# Minibinder variants against a CopY family transcriptional regulator

The binder covered a mixed surface on a CopY family transcriptional regulator from Actinomycetes: a helical face bearing methionine and threonines, a neighbouring strand with a phenylalanine, and a rim rich in arginine.

Target sequence: MRPFGELEAEIMRVVWQSEEPLTARSLTDRLAEQRPLAVTTVMTITERLREKGWLTRAKDGRSFRYSAARSADDYTADLMSRALEASTDPANALARFAGRLSSQEAAALREALNQSPPDSAATDRR

Starting binder: SKELAEIYADHDRKVAKLDKSFNKDMAKAYKKYAKKGGSPEELKENEDIIDDIAFDAEEKFLKKRGKANKDLAKAKAKAAQ

Folding the sequences together gives this model.
């Protein structure tokens, strides 16, 4: 199951693609080419995303502006984690997923796994 | 159930009122300030006024919708008891 509904995912995609914080009105305008929505609908969805920890809201002069609190890669990782939680055999599912990786993906995964966090014993007194 | 349907109907009416109130506030702001011509300074001042009104309307909408959502959750929980 996706952690977002379809509208939530579209709003997050627009926010992740933006280099600056966005108002609900500018979000509405950017979405209008593909999906005309009332500004109040966009405001409701952005507030829900903020409550879920995906957006932050800041007051900037005379506006509320939204920016991403979590990355698109965090969303992808959440989706993968939820799929594993739903699995009856997560270890087997991971093995099958690993078998489908390209050489570049497998190398990136191996590198990430080799960067395990240091044990408290590994931090000598400094 | 019939009680649950009434709870959702009441919520829908509240939301429709909030949408209408926001749209009314914004329509009035645009009617009064959007076409004020003149110097660049006057145009910027009108834009700032519209932005203030929009901010107040947005803040009011978010607060009232949050309350309506909390009221809906409470009514649903009570009906489930």
């Amino acid at each position: 199951m996706r952690p977002f509904g379809e509208l939530e995912a579209e709003i997050m995609r627009v926010v992740w693609q933006s280099e600056e914080p966005l108002t609900a009105r500018s979000l509405t305008d950017r979405l209008a080419e593909q999906r005309p929505l009332a500004v109040t609908t966009v405001m409701t969805i952005t507030e829900r995303l903020r409550e879920k920890g995906w957006l932050t809201r800041a007051k900037d002069g005379r506006s509320f502006r939204y920016s991403a609190a979590r990355s698109a890669d965090d969303y992808t990782a959440d989706l993968m984690s939820r799929a594993l939680e739903a699995s009856t055999d997560p270890a087997n599912a991971l093995a099958r997923f690993a078998g489908r990786l390209s050489s570049q993906e497998a190398a990136a995964l191996r590198e990430a796994l080799n960067q395990s966090p240091p044990d408290s014993a590994a931090t000598d007194r400094r | 159930s019939k009680e649950l349907a009434e709870i959702y109907a009441d919520h829908d009416r509240k939301v429709a009122k909030l949408d209408k109130s926001f749209n009314k506030d914004m329509a009035k702001a645009y009617k009064k300030y959007a076409k004020k011509g003149g110097s660049p300074e006057e145009l910027k001042e009108n834009e700032d006024i519209i932005d203030d009104i929009a901010f107040d309307a947005e803040e009011k909408f978010l607060k009232k919708r949050g309350k309506a959502n909390k009221d809906l959750a409470k009514a649903k929980a009570k009906a489930a008891q």

Binder helix 3 made most of the contacts, reaching from target Arg25 and Arg62 across Phe64 and Met43, while helix 1 lay against target Val39, Thr40 and Met43. All structures were modelled, and every verdict on binding was a prediction from those models rather than a measurement. Each mutant was compared with the parent sequence, the best design up to that point.

## E47P

Binder Glu47, in helix 3, had no steady contact with the target. With proline there, the mutant was predicted to bind far better and became the parent sequence. Pro47 rested against target Arg25 and formed a backbone hydrogen bond to it. Binder Ile50, Asp51 and Asn69 also gained contacts with target Arg25, Thr23 and Glu51, respectively. Removing a charge from this acidic stretch may have helped the helix settle.

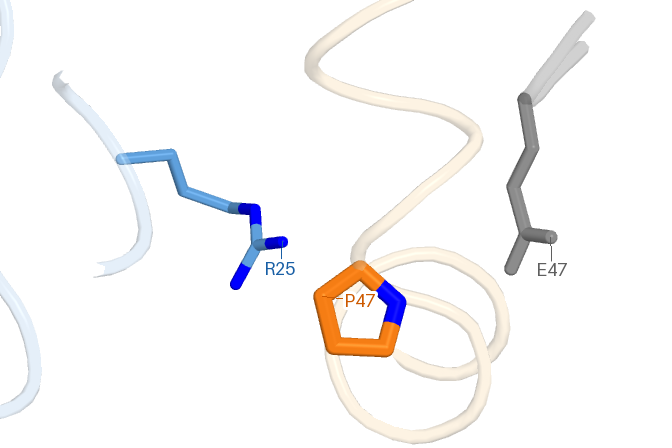
E47P beside target Arg25, with the old side chain gray, the new one orange and target residues blue. Only one of the repeated predictions is pictured each time, with dashes for its possible hydrogen bonds; the text counts only contacts that most of the models share.

## L62D

In helix 3, binder Leu62 nestled among target Met43, Glu47, Arg57 and Phe64. Aspartate was predicted to bind far worse. No reliable bound arrangement emerged, probably because a charge was costly in a partly nonpolar site beside a glutamate.

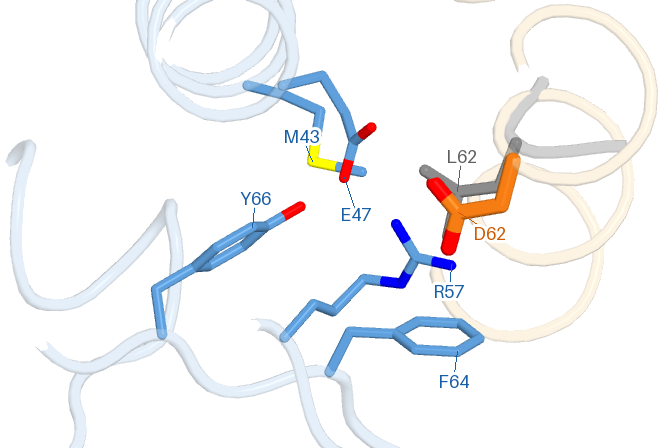
L62D overlaid on the parent pose, with target Met43, Glu47, Arg57 and Phe64.

## F55D

The ring of binder Phe55, in helix 3, lay against target Lys59, Arg62 and Phe64. Predicted binding was about the same with aspartate. Asp55 formed a salt bridge with target Lys59 and still touched Arg62, which may have offset the loss of the ring.

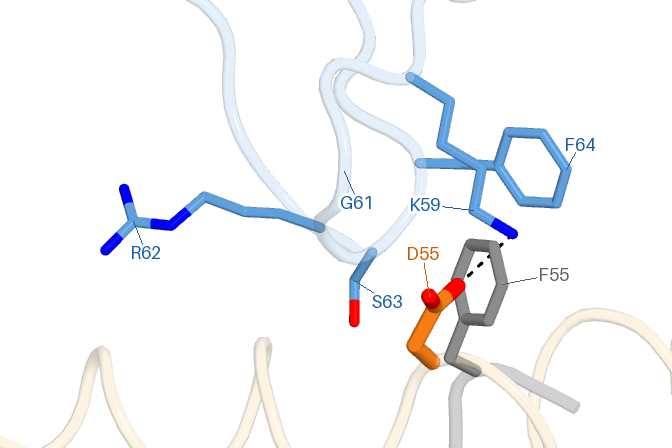
F55D with target Lys59, Arg62 and Phe64.

## E6R

Binder Glu6, in helix 1, made no lasting target contact. The arginine mutant was predicted to bind about as well as the parent sequence. Arg6 also stayed off the target, which likely explained the tolerance.

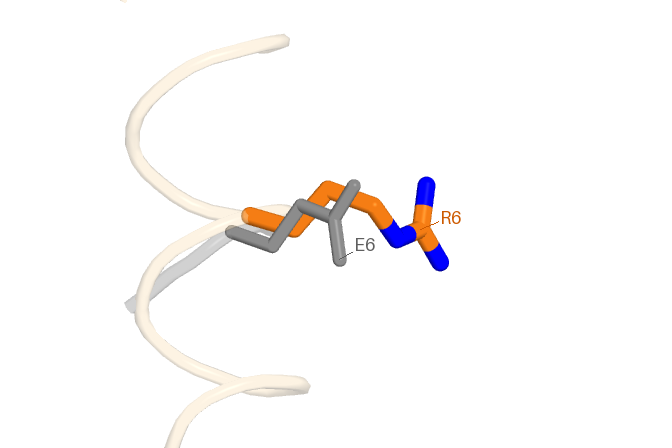
E6R, with no target residue close enough to draw.

## E58V

Binder Glu58, in helix 3, leaned on target Met43 and Phe64. The valine mutant was predicted to bind worse. Val58 kept only the Phe64 contact, and binder Asp56 lost its salt bridge to target Arg62. A short, β-branched side chain probably suited this helical site poorly.

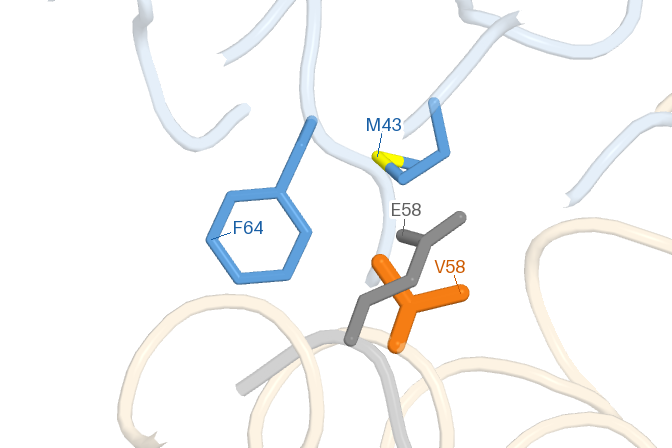
E58V with target Met43 and Phe64.

## E58K

Lysine next replaced the same glutamate beside target Met43 and Phe64. The charge reversal left predicted binding essentially unchanged. Lys58 touched target Phe64 and hydrogen-bonded to Tyr66, while the binder gained a salt bridge to target Lys59 and lost bridges to Arg25 and Arg62. Length and flexibility seemed to matter more here than charge.

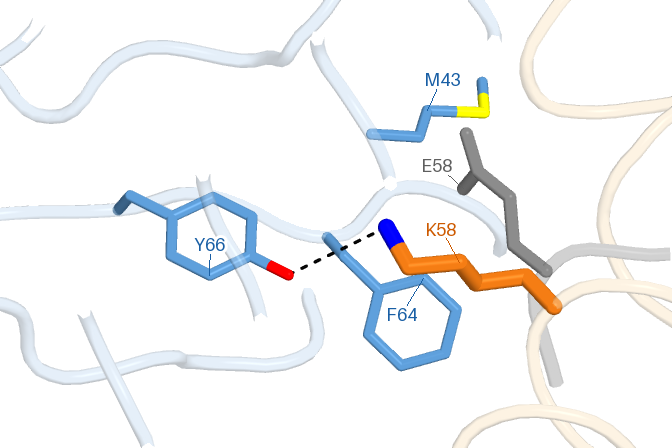
E58K with target Met43, Phe64 and Tyr66.

## E59A

Binder Glu59, in helix 3, touched target Phe64. Trimming it to alanine made no clear difference to predicted binding. Ala59 kept the contact, suggesting that the carboxylate contributed little.

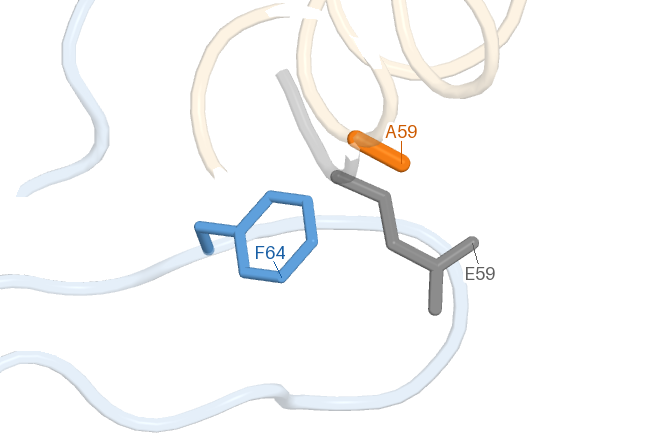
E59A with target Phe64.

## F61Q

Binder Phe61, in helix 3, sat against target Met43 and Glu47. With glutamine, the design was predicted to bind worse. Gln61 only grazed Met43, and binder Arg65 lost its salt bridge to target Glu51. The polar amide was probably a poor substitute for a broad ring against methionine.

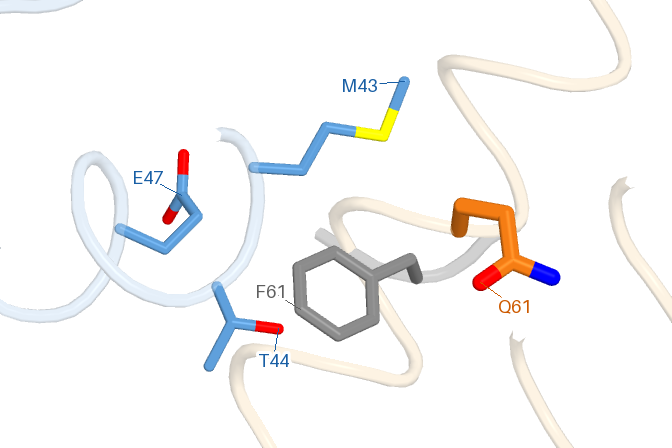
F61Q with target Met43, Thr44 and Glu47.

## P47D

Binder Pro47 held target Arg25 through packing and a backbone hydrogen bond. Worse binding was predicted for aspartate. Like the original glutamate, Asp47 found no steady partner, suggesting that an acid was unhelpful here despite the nearby arginine.

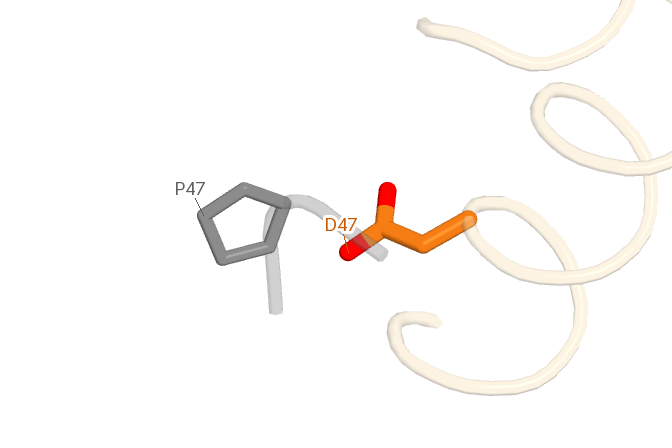
P47D, with no target residue close enough to draw.

## D19V

In the parent sequence, Asp19 of binder helix 1 touched target Thr44. The valine mutant was predicted to bind better and was carried forward. Val19 only brushed target Thr40, but binder Phe22, Asp52 and Phe55 gained packing against target Val39, Arg62 and Ser63, respectively. Shedding a charge beside the uncharged threonines may have let the whole binder sit more snugly.

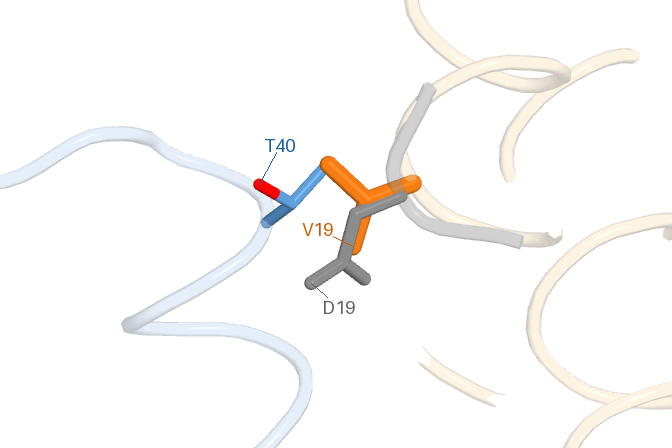
D19V with target Thr40.

## F55E

Binder Phe55 now contacted target Lys59, Arg62, Ser63 and Phe64. The glutamate mutant was predicted to bind far worse, and it could not be placed on the target with confidence. Charge or ring loss alone could not explain this, since aspartate had been tolerated. The longer acid may have fitted poorly, or the new parent sequence may have depended more on the ring.

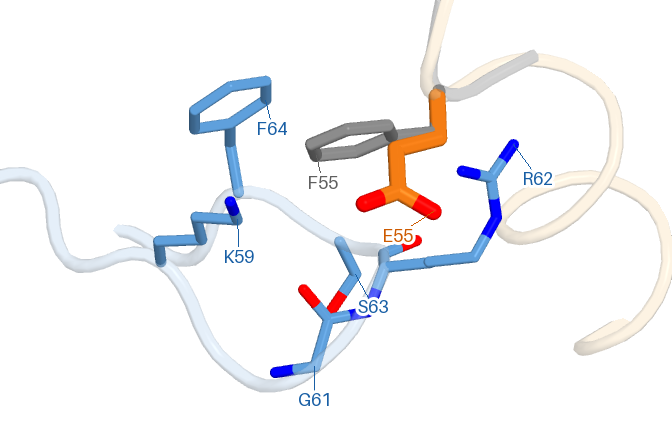
F55E overlaid on the parent pose, with target Lys59, Arg62, Ser63 and Phe64.

## F61V

Valine replaced binder Phe61, which rested on target Met43. Predicted binding became far worse, with no dependable model of the complex. Together with the glutamine result, this suggested a need for both bulk and nonpolar character.

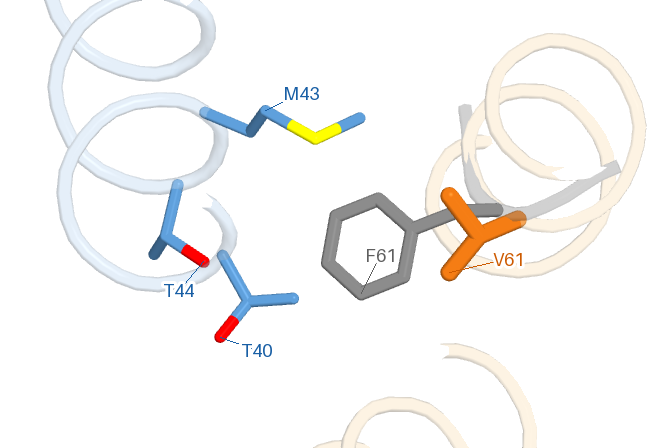
F61V overlaid on the parent pose, with target Thr40, Met43 and Thr44.

## E58I

Binder Glu58, by now touching only target Met43, was changed to isoleucine. This mutant was predicted to bind far worse. Its placement was uncertain, but the shared behaviour of valine and isoleucine pointed to β-branching, which crowds a helical backbone, as a likely cause.

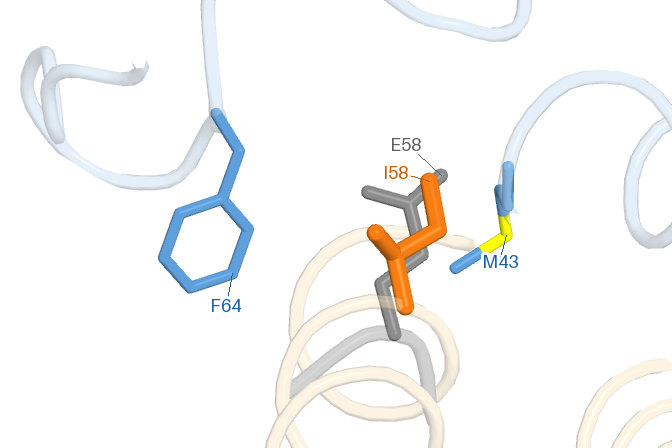
E58I overlaid on the parent pose, with target Met43 and Phe64.

## R65L

Binder Arg65, in helix 3, lay on target Thr44, close to the like charge of target Arg48. Leucine was predicted to bind better and joined the parent sequence. Leu65 packed against target Thr44 and Glu47, and binder Asn69 gained packing with target Glu51, although binder Leu62 lost touch with Met43 and Glu47. The mutation probably relieved repulsion while preserving packing.

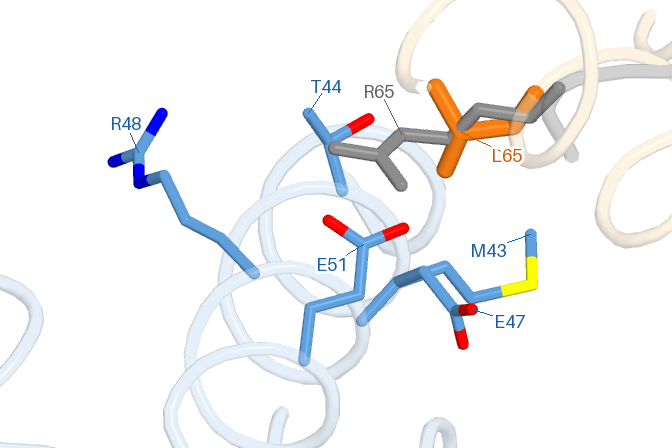
R65L with target Thr44, Glu47, Arg48 and Glu51.

## P47S

Binder Pro47 still made its backbone hydrogen bond to target Arg25. Serine was predicted to bind about equally well. It had no steady target contact, and binder Asp48 and Ile50 also let go of Arg25. The earlier benefit of proline may therefore have owed more to removing the acid than to those contacts.

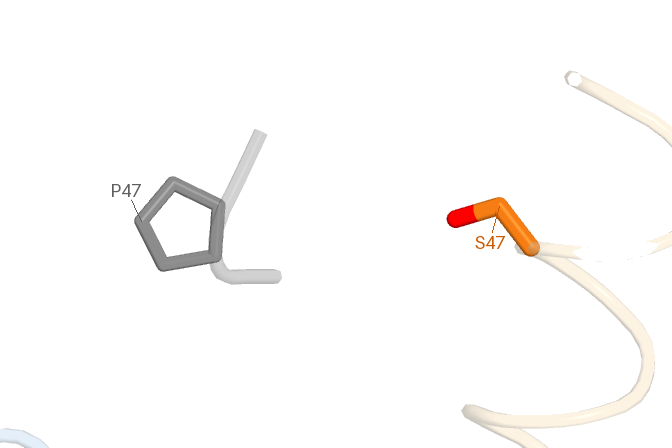
P47S, with no target residue close enough to draw.

## I50V

Binder Ile50, in helix 3, lay alongside target Arg25. Predicted binding held steady with valine. Val50 kept that packing, which apparently sufficed even though binder Pro47 and Asp48 lost their polar links to the same arginine.

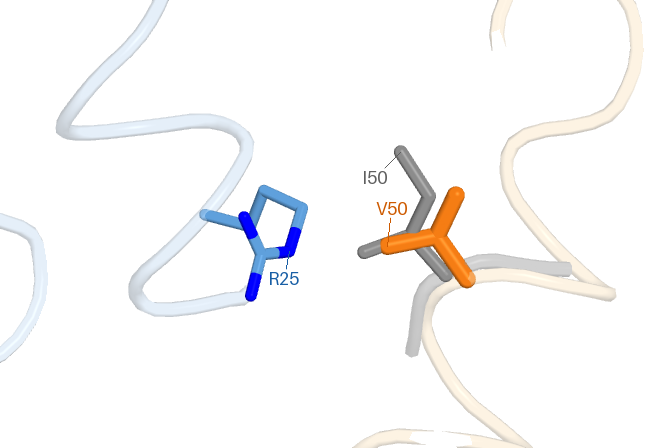
I50V with target Arg25.

## D52E

Binder Asp52, in helix 3, engaged target Arg62 through a salt bridge, a backbone hydrogen bond and packing. The glutamate mutant was predicted to bind much like the parent sequence. Glu52 scarcely reached Arg62, so those interactions seemed dispensable, perhaps because binder Asp56 still paired with it.

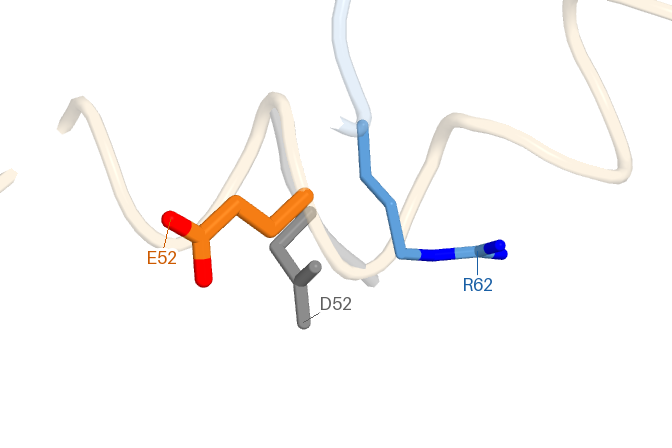
D52E with target Arg62.

## E59F

Phenylalanine replaced binder Glu59 next to target Phe64. No appreciable change in binding was predicted. Phe59 touched Phe64 just as glutamate and alanine had, suggesting little preference for side-chain type.

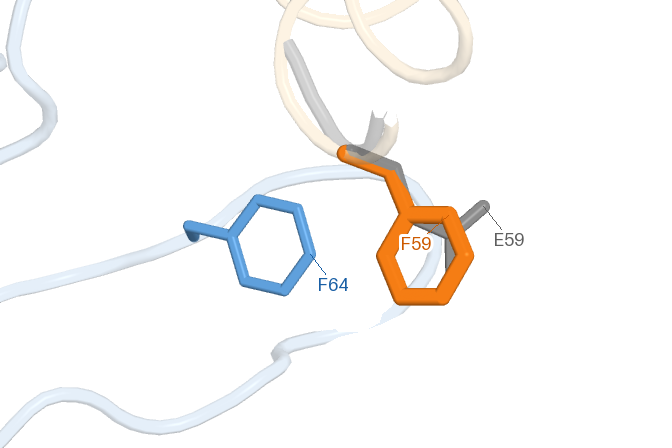
E59F with target Phe64.

## The design carrying E47P, D19V and R65L

The best design combined these three mutations. It had a confidently modelled interface and was predicted to bind far better than the starting binder.

Final sequence: SKELAEIYADHDRKVAKLVKSFNKDMAKAYKKYAKKGGSPEELKENPDIIDDIAFDAEEKFLKKLGKANKDLAKAKAKAAQ

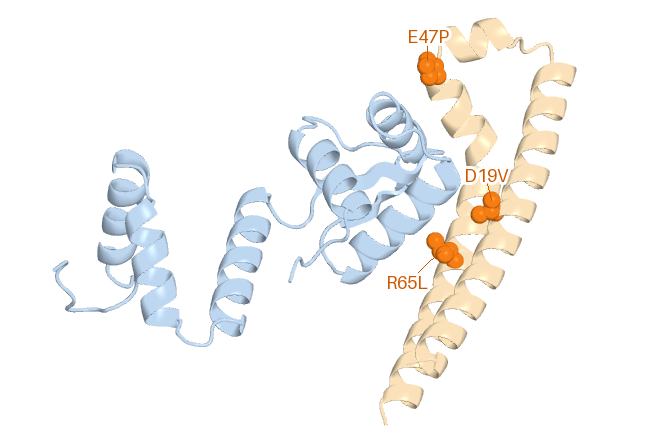
The final complex, with the target pale blue, the binder pale orange and the side chains changed by E47P, D19V and R65L as orange spheres.

## What the predictions favored

The predictions favored a nonpolar centre on binder helix 3: a large ring at position 61 against target Met43, leucine at 62 against target Arg57 and Phe64, and leucine at 65 over target Thr44 and Glu47. On helix 1, valine was preferred to aspartate at 19. Binder Phe22 covered target Val39, Thr40 and Met43 but was never varied.

Binder position 47, near target Arg25, did best uncharged, as proline or serine. Position 58 suited a long, flexible side chain of either charge. Phenylalanine at 55 spanned target Lys59, Arg62, Ser63 and Phe64, although aspartate matched it in an earlier parent sequence. Binder acids at 48, 51, 52 and 56 paired with target Arg25 and Arg62, but individual salt bridges appeared expendable, and positions 50, 52 and 59 tolerated the mutations tried.

The predictions disfavored acids at binder positions 19, 47 and 62, glutamate at 55, β-branched residues at 58, smaller or polar replacements at 61, and arginine at 65 beside target Arg48.